Mutants of a nanobody designed against cytidine deaminase

The target is cytidine deaminase, the enzyme that converts cytidine to uridine. None of the nanobodies described here has been made or assayed; structures and outcomes alike are computed.

Target sequence: MTDPDLTQAALDARARAHAPYSRFQVGAALRTIDGDIITGANVESASYGLSCCAERVTLFKAMTDGHSNFTAMAIASPGGAPPCGACRQLLAEQAPTATLHLIDSDNPESTTETTTQTLLPNAFTGDQLPSDD

Starting nanobody: EVQLVESGGRLVRTGGSLRLSCAASGDISSIFSMGWFRQAPGKEREVVAEILVRKDDTWHADFVKGRFTISRDNAKNTVYLQMNSLKPEDTAVYYCAAKEVRGSYIYIAHWGQGTQVTVSS

The two are predicted to dock like this:
Amino acid sequence: MTDPDLTQAALDARARAHAPYSRFQVGAALRTIDGDIITGANVESASYGLSCCAERVTLFKAMTDGHSNFTAMAIASPGGAPPCGACRQLLAEQAPTATLHLIDSDNPESTTETTTQTLLPNAFTGDQLPSDD
Amino acid sequence: EVQLVESGGRLVRTGGSLRLSCAASGDISSIFSMGWFRQAPGKEREVVAEILVRKDDTWHADFVKGRFTISRDNAKNTVYLQMNSLKPEDTAVYYCAAKEVRGSYIYIAHWGQGTQVTVSS
């Protein structure tokens, strides 16, 4: 296990998921460059467009708490699913060099390590957006 | 409140061995992990090894891999650092630290006082 603290933090965070419809509990843990770990879990809404994945909840909490420069994220779910496309885009913007640990919560000894760049190569970022001026 | 008490630091010769101990007391229910850090003169503090309290999963820095081993005893309130094949560059103050969970955060909440390890050539 290459990052036991981060991995366990993500697994533990699954218990805080609010997933009454899917019962699919996802936890995420994000390490800042200063070594703090911030955790979050998915939140579902009956209005599906309002649902938030664990990665988004965690990134947004860290950002609004004033953190930046993220070095790693662990994501724990049944089956160890990778982030969806929207979460990959957020990771490309906010944690472009981060190591990602995808953890199967049903088999947590089996962890996939990847990077933001591997998941979204040549990512579109805000510095590539046309100016509206 | 959590208190961490280190012991075992002393002068040893190159190639020698030491075992450091860190006893945790107080309300330890919130401790997520424990670890050993060191600070040599004129250098920044650096992580040496960490252990998850719940699972005994361990991690060791590359500069000590194969020489140092972190462990916990059956009491589960004491963490050890077995230090073998000591080198002069291992000379440092060694600190025990504990991380706690508070809300959505995990951070180093407690430091011990430090114990001096000196390795003579």
């Amino acid at each position: 296990m290459t990052d036991p603290d981060l991995t366990q933090a993500a697994l533990d965070a699954r218990a805080r998921a609010h997933a009454p419809y899917s019962r699919f509990q996802v936890g995420a843990a994000l390490r800042t460059i200063d070594g703090d770990i911030i955790t979050g879990a998915n939140v579902e809404s009956a209005s599906y467009g309002l649902s938030c994945c664990a990665e988004r909840v965690t990134l947004f909490k860290a950002m609004t708490d004033g953190h930046s420069n993220f070095t790693a994220m662990a994501i724990a779910s049944p089956g160890g699913a990778p982030p969806c496309g929207a979460c990959r885009q957020l990771l490309a913007e906010q944690a472009p060099t981060a190591t990602l640990h995808l953890i199967d919560s049903d088999n947590p000894e089996s962890t996939t390590e990847t990077t933001t760049q591997t998941l979204l190569p040549n990512a579109f970022t805000g510095d590539q957006l046309p100016s509206d001026d | 409140e959590v208190q961490l008490v280190e012991s075992g630091g002393r002068l040893v010769r190159t190639g020698g061995s030491l075992r450091l101990s860190c006893a945790a007391s107080g309300d330890i229910s919130s401790i997520f992990s424990m670890g050993w850090f060191r600070q040599a003169p004129g250098k920044e503090r650096e992580v040496v090894a960490e252990i998850l309290v719940r699972k005994d999963d361990t991690w060791h820095a590359d500069f000590v891999k194969g020489r140092f081993t972190i462990s916990r005893d059956n009491a589960k309130n004491t963490v050890y650092l077995q230090m073998n094949s000591l080198k002069p560059e291992d000379t440092a103050v060694y600190y025990c630290a504990a991380k706690e969970v508070r809300g959505s955060y995990i951070y180093i909440a407690h430091w011990g006082q430090g114990t001096q390890v000196t390795v003579s050539s």

Residues are numbered sequentially along each chain, not by an antibody scheme. In the starting model, binder residues Phe32 and Ser33 of CDR1, with much of CDR2, lie against the target's N-terminal helix, from Pro4 to Asp12. CDR3 forms backbone hydrogen bonds with the target strand at Ile37 and Thr39, and reaches Asp65 and His67 beyond it. Binder Lys99 makes a salt bridge with target Asp5. Each mutant is built on, and compared with, the best design so far, called the template.

1. I106L alters a CDR3 isoleucine that rests against target Ala9 and Ile37 and pairs its backbone with the latter. Predicted binding is much weaker, and the mutant cannot be placed reliably. Since leucine is as large and about as hydrophobic as isoleucine, shape probably matters: branching at the β-carbon favors an extended backbone and may fit better between the target's helix and strand.

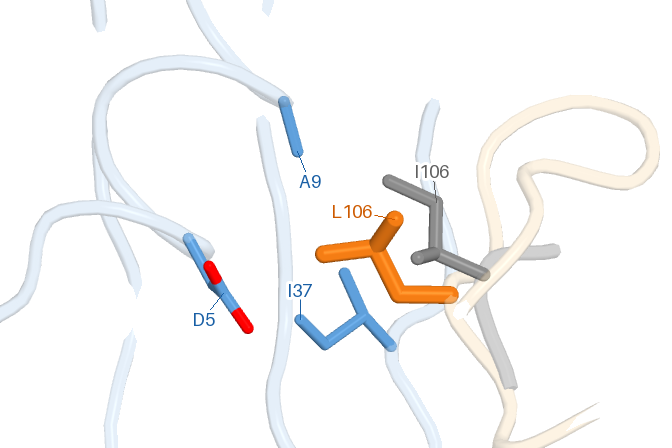
I106L overlaid on the template's pose near target Asp5, Ala9 and Ile37, with the old side chain gray, the new one orange and target residues blue. Dashes in these pictures mark polar contacts in a single prediction; a bond that most other predictions lack is treated as absent in the text.

2. I106W puts tryptophan in place of the same isoleucine, beside target Ala9 and Ile37. The modelled interface deteriorates sharply, leaving no dependable pose. The indole ring is probably too bulky for this space.

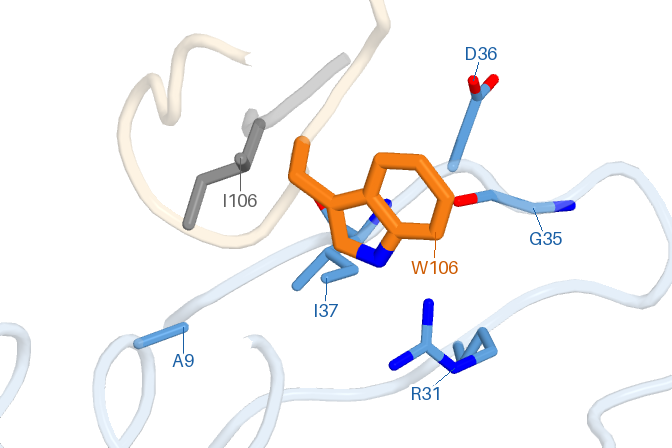
I106W overlaid on the template's pose, with target Ala9, Arg31, Gly35, Asp36 and Ile37.

3. F32Y/K55N/Y105H changes all three loops. In the template, Phe32 covers target Asp5, Gln8 and Ala9, Lys55 hydrogen-bonds to target Gln8, and Tyr105 lies against target Ile38 and His67 while hydrogen-bonding to Asp65 and His67. The modelled interaction gets far weaker. The mutant's placement is uncertain, and the loss cannot be assigned to any one mutation.

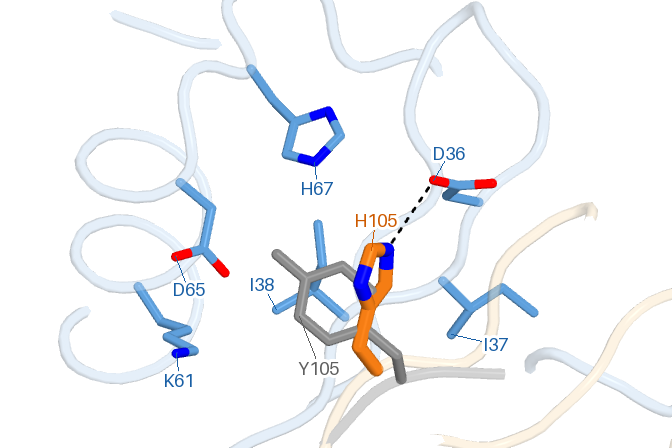
Y105H among target residues including Ile38, Lys61, Asp65 and His67.

4. S33N replaces a CDR1 serine that hydrogen-bonds to target Asp5. Predicted binding is weaker, and no well-defined complex emerges. Asparagine can also donate a hydrogen bond, but its longer side chain may not fit where a small hydroxyl meets the carboxylate.

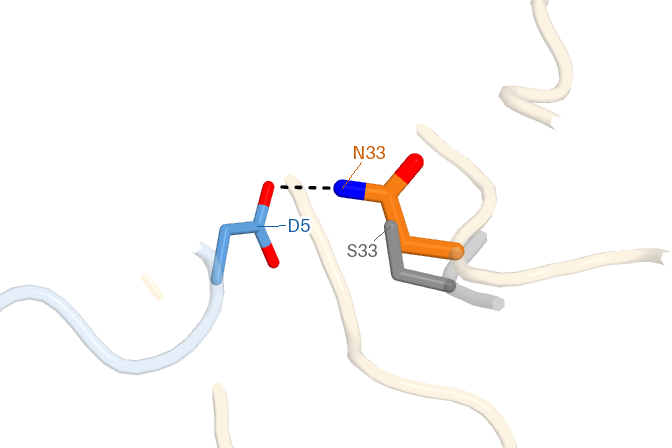
S33N beside target Asp5.

5. Y107L exchanges a CDR3 tyrosine that only grazes target Asp36. The modelled interface improves, and this mutant becomes the template. Leu107 settles against Asp36, although binder Tyr105 stops packing against target His67. The smaller side chain seems to sit more easily along the target strand.

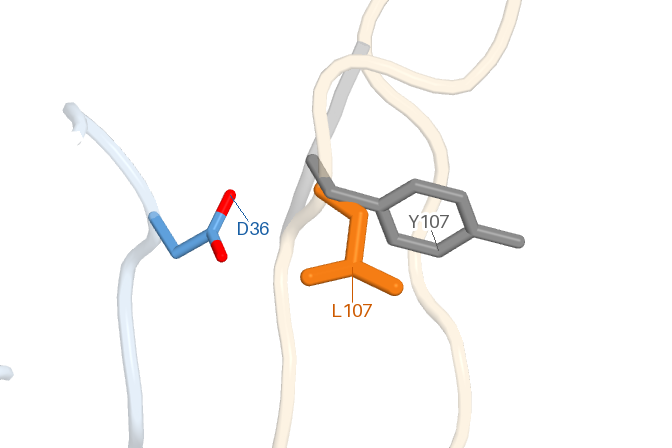
Y107L beside target Asp36.

6. I31F enlarges a CDR1 residue that has no persistent contact with the target. Predicted binding is essentially unchanged, so the template stays. Phe31 finds no lasting partner either, which probably explains the tolerance.

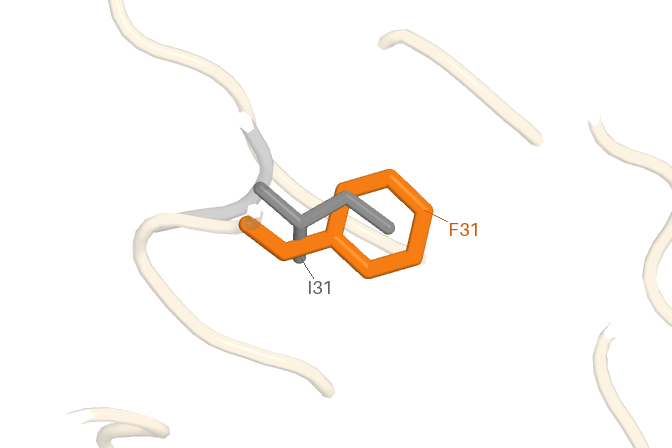
I31F, with no target residue near enough to be drawn.

7. D57N removes the charge from a CDR2 aspartate that brushes target Met1 and Pro4. The modelled interaction stays about the same, and the mutant is set aside. Asn57 lies more closely against both residues, and binder Lys55 gains packing against target Gln8. Extra contact evidently does not guarantee a predicted gain.

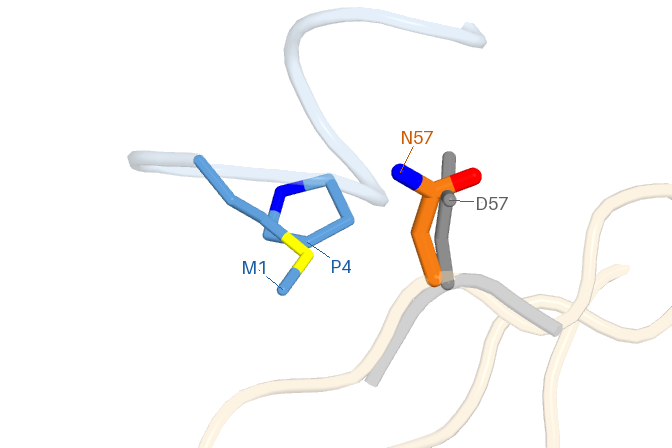
D57N with target Met1 and Pro4.

8. F32L/E50R/I106M replaces Phe32, which covers target Asp5, Gln8 and Ala9; Glu50, which sits near the like charge of target Asp5; and Ile106, which meets target Ala9 and Ile37. The modelled interface deteriorates badly, and no trustworthy pose remains. Arginine could in principle complement Asp5, but any benefit may be hidden by the changes at the two hydrophobic positions.

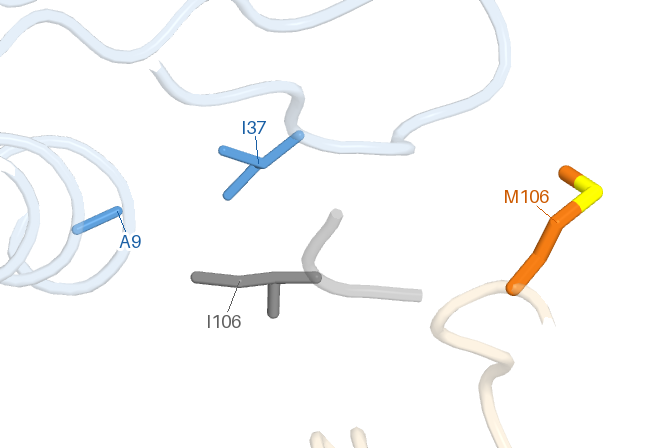
I106M overlaid on the template's pose, with target Ala9 and Ile37.

9. R54K/D56G/I106P affects Arg54, salt-bridged to target Asp12; Asp56, which lacks a regular target partner; and Ile106, backbone-paired with target Ile37. Predicted binding is far weaker, with the placement unresolved. Proline has no amide hydrogen for strand pairing, which makes it a plausible cause, though the mutations are not separated here.

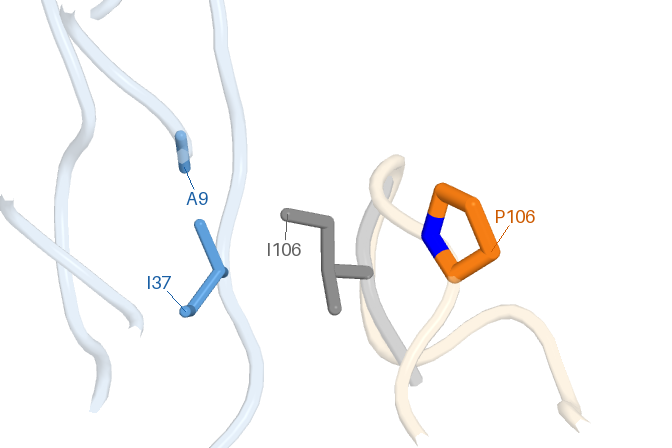
I106P with target Ala9 and Ile37.

10. F32Y/L52V/Y105R involves both parts of the site. Phe32 touches target Asp5, Gln8 and Ala9, and Leu52 touches Pro4, Asp5 and Gln8 of the same helix. Tyr105 leans on target Ile38 and Lys61 and hydrogen-bonds to Asp65 and His67. The modelled interaction gets much weaker, and the mutant has no settled orientation. An added hydroxyl, a shortened aliphatic chain or a lost aromatic ring could each contribute.

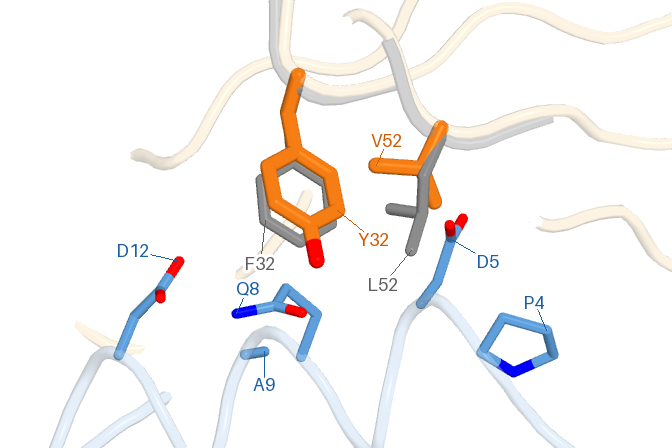
F32Y/L52V overlaid on the template's pose, with target Pro4, Asp5, Gln8, Ala9 and Asp12.

11. I108Y changes a CDR3 residue in marginal contact with target Asp36. Predicted binding is stronger, and the mutation joins Y107L in the template. Tyr108 still only skims Asp36, while packing is lost between binder Leu52 and target Asp5, and between binder Trp59 and target Pro4. The contacts do not explain the gain.

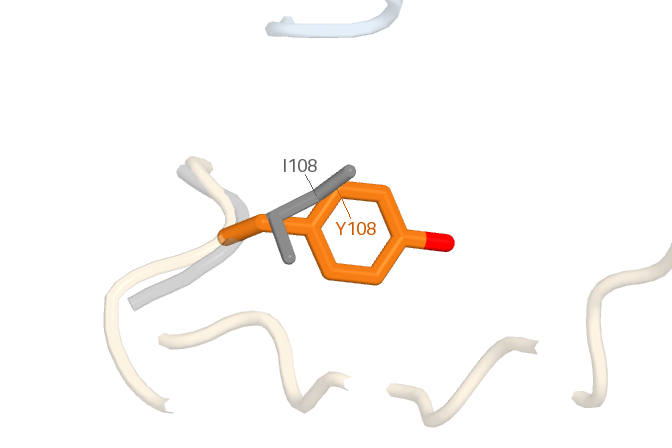
I108Y, with no target residue near enough to be drawn.

12. I31F/D57N/T58N alters Ile31, which has no consistent target contact; Asp57, now resting on target Pro4; and Thr58, which just reaches that proline. The modelled interface improves, and all three mutations enter the template. Asn57 lies against target Met1 and Pro4 and hydrogen-bonds to Glu109, while Phe31 and Asn58 remain peripheral. Binder Glu50 and Leu52 gain packing against target Asp5, as does Lys55 against target Gln8, but binder Arg54 loses its contact with Gln8 and its salt bridge to Asp12. A neutral amide should suit the target's Glu109 better than a carboxylate. However, I31F and D57N each made little difference on the previous template, and T58N is never tried alone, so the credit belongs to the combination.

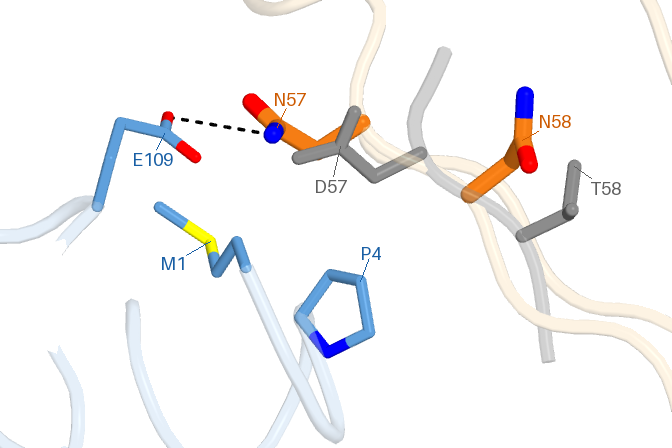
D57N/T58N with target Met1, Pro4 and Glu109.

13. I106T substitutes threonine for the isoleucine against target Ala9 and Ile37. Much weaker binding is predicted, without a credible pose. Threonine keeps the β-branch but is smaller and polar. Together with the leucine and tryptophan mutants, this suggests that the site needs isoleucine's shape, size and hydrophobicity at once.

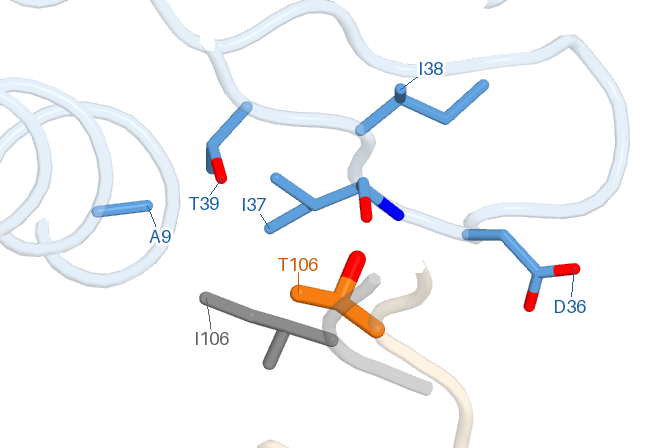
I106T overlaid on the template's pose, with target Ala9 and Asp36 through Thr39.

14. K55Y replaces the CDR2 lysine that both lies against target Gln8 and hydrogen-bonds to it. The modelled interaction gets far weaker. Tyr55 keeps the packing but not the bond, and binder Glu50 no longer packs against target Asp5. The flexible lysine probably positions a donor where the rigid ring cannot.

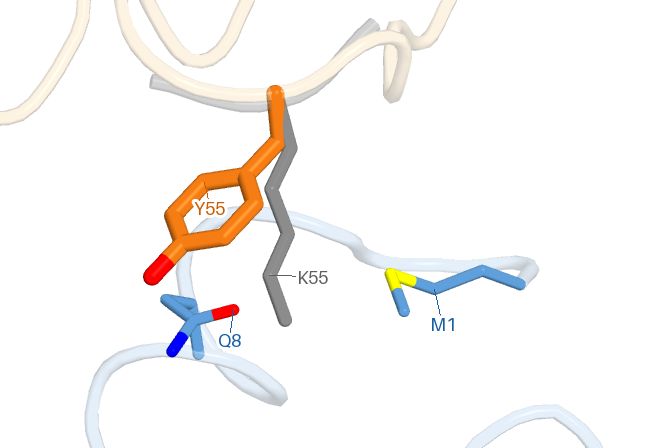
K55Y with target Met1 and Gln8.

15. Y105Q changes the tyrosine that rests on target Ile38 and Asp65 and hydrogen-bonds to Asp65 and His67. The modelled interface deteriorates greatly. Gln105 retains only the bond to Asp65. The site appears to need a broad ring and a polar tip together, and glutamine supplies only the polarity.

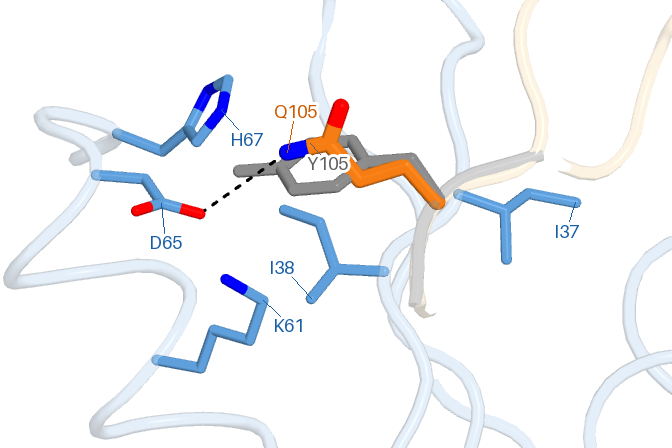
Y105Q with target Ile37, Ile38, Lys61, Asp65 and His67.

The best design is mutant 12, which carries I31F/D57N/T58N/Y107L/I108Y. Its predicted binding is far stronger than that of the starting nanobody, and its interface is modelled with confidence.

Final sequence: EVQLVESGGRLVRTGGSLRLSCAASGDISSFFSMGWFRQAPGKEREVVAEILVRKDNNWHADFVKGRFTISRDNAKNTVYLQMNSLKPEDTAVYYCAAKEVRGSYILYAHWGQGTQVTVSS

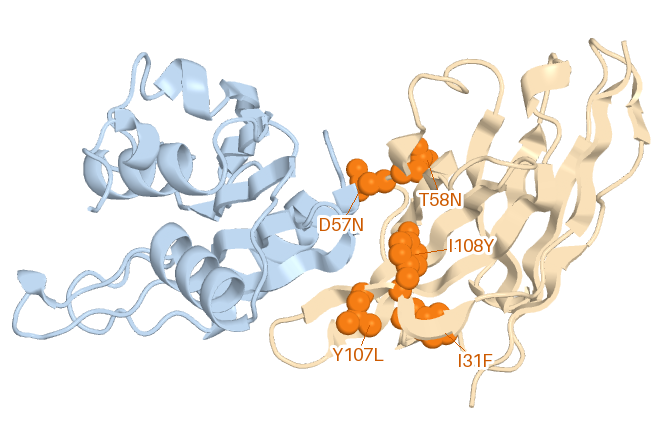
The final complex, with the target pale blue, the binder pale orange and side chains that differ from the start as orange spheres.

The predictions favor a binder that engages the target's strand and N-terminal helix together. Along the strand, binder Ser104 and Ile106 pair their backbones with target Thr39 and Ile37. Position 106 calls for hydrophobic, β-branched isoleucine, and position 105 for a tyrosine that covers target Ile38 and bonds to Asp65 and His67. Leucine is favored at 107 and, for unclear reasons, tyrosine at 108.

Along the helix, the models prefer hydrogen-bond donors of suitable reach: short Ser33 for target Asp5, and long, flexible Lys55 for target Gln8. Binder Phe32 and Leu52 supply hydrophobic packing and Lys99 a salt bridge, though no mutant isolates their contributions. Binder Asn57 is favored as part of a set with Phe31 and Asn58. The changes to avoid are reshaping, enlarging or adding polarity to Ile106, removing the ring of Tyr105, lengthening Ser33, and giving up the hydrogen bond of Lys55.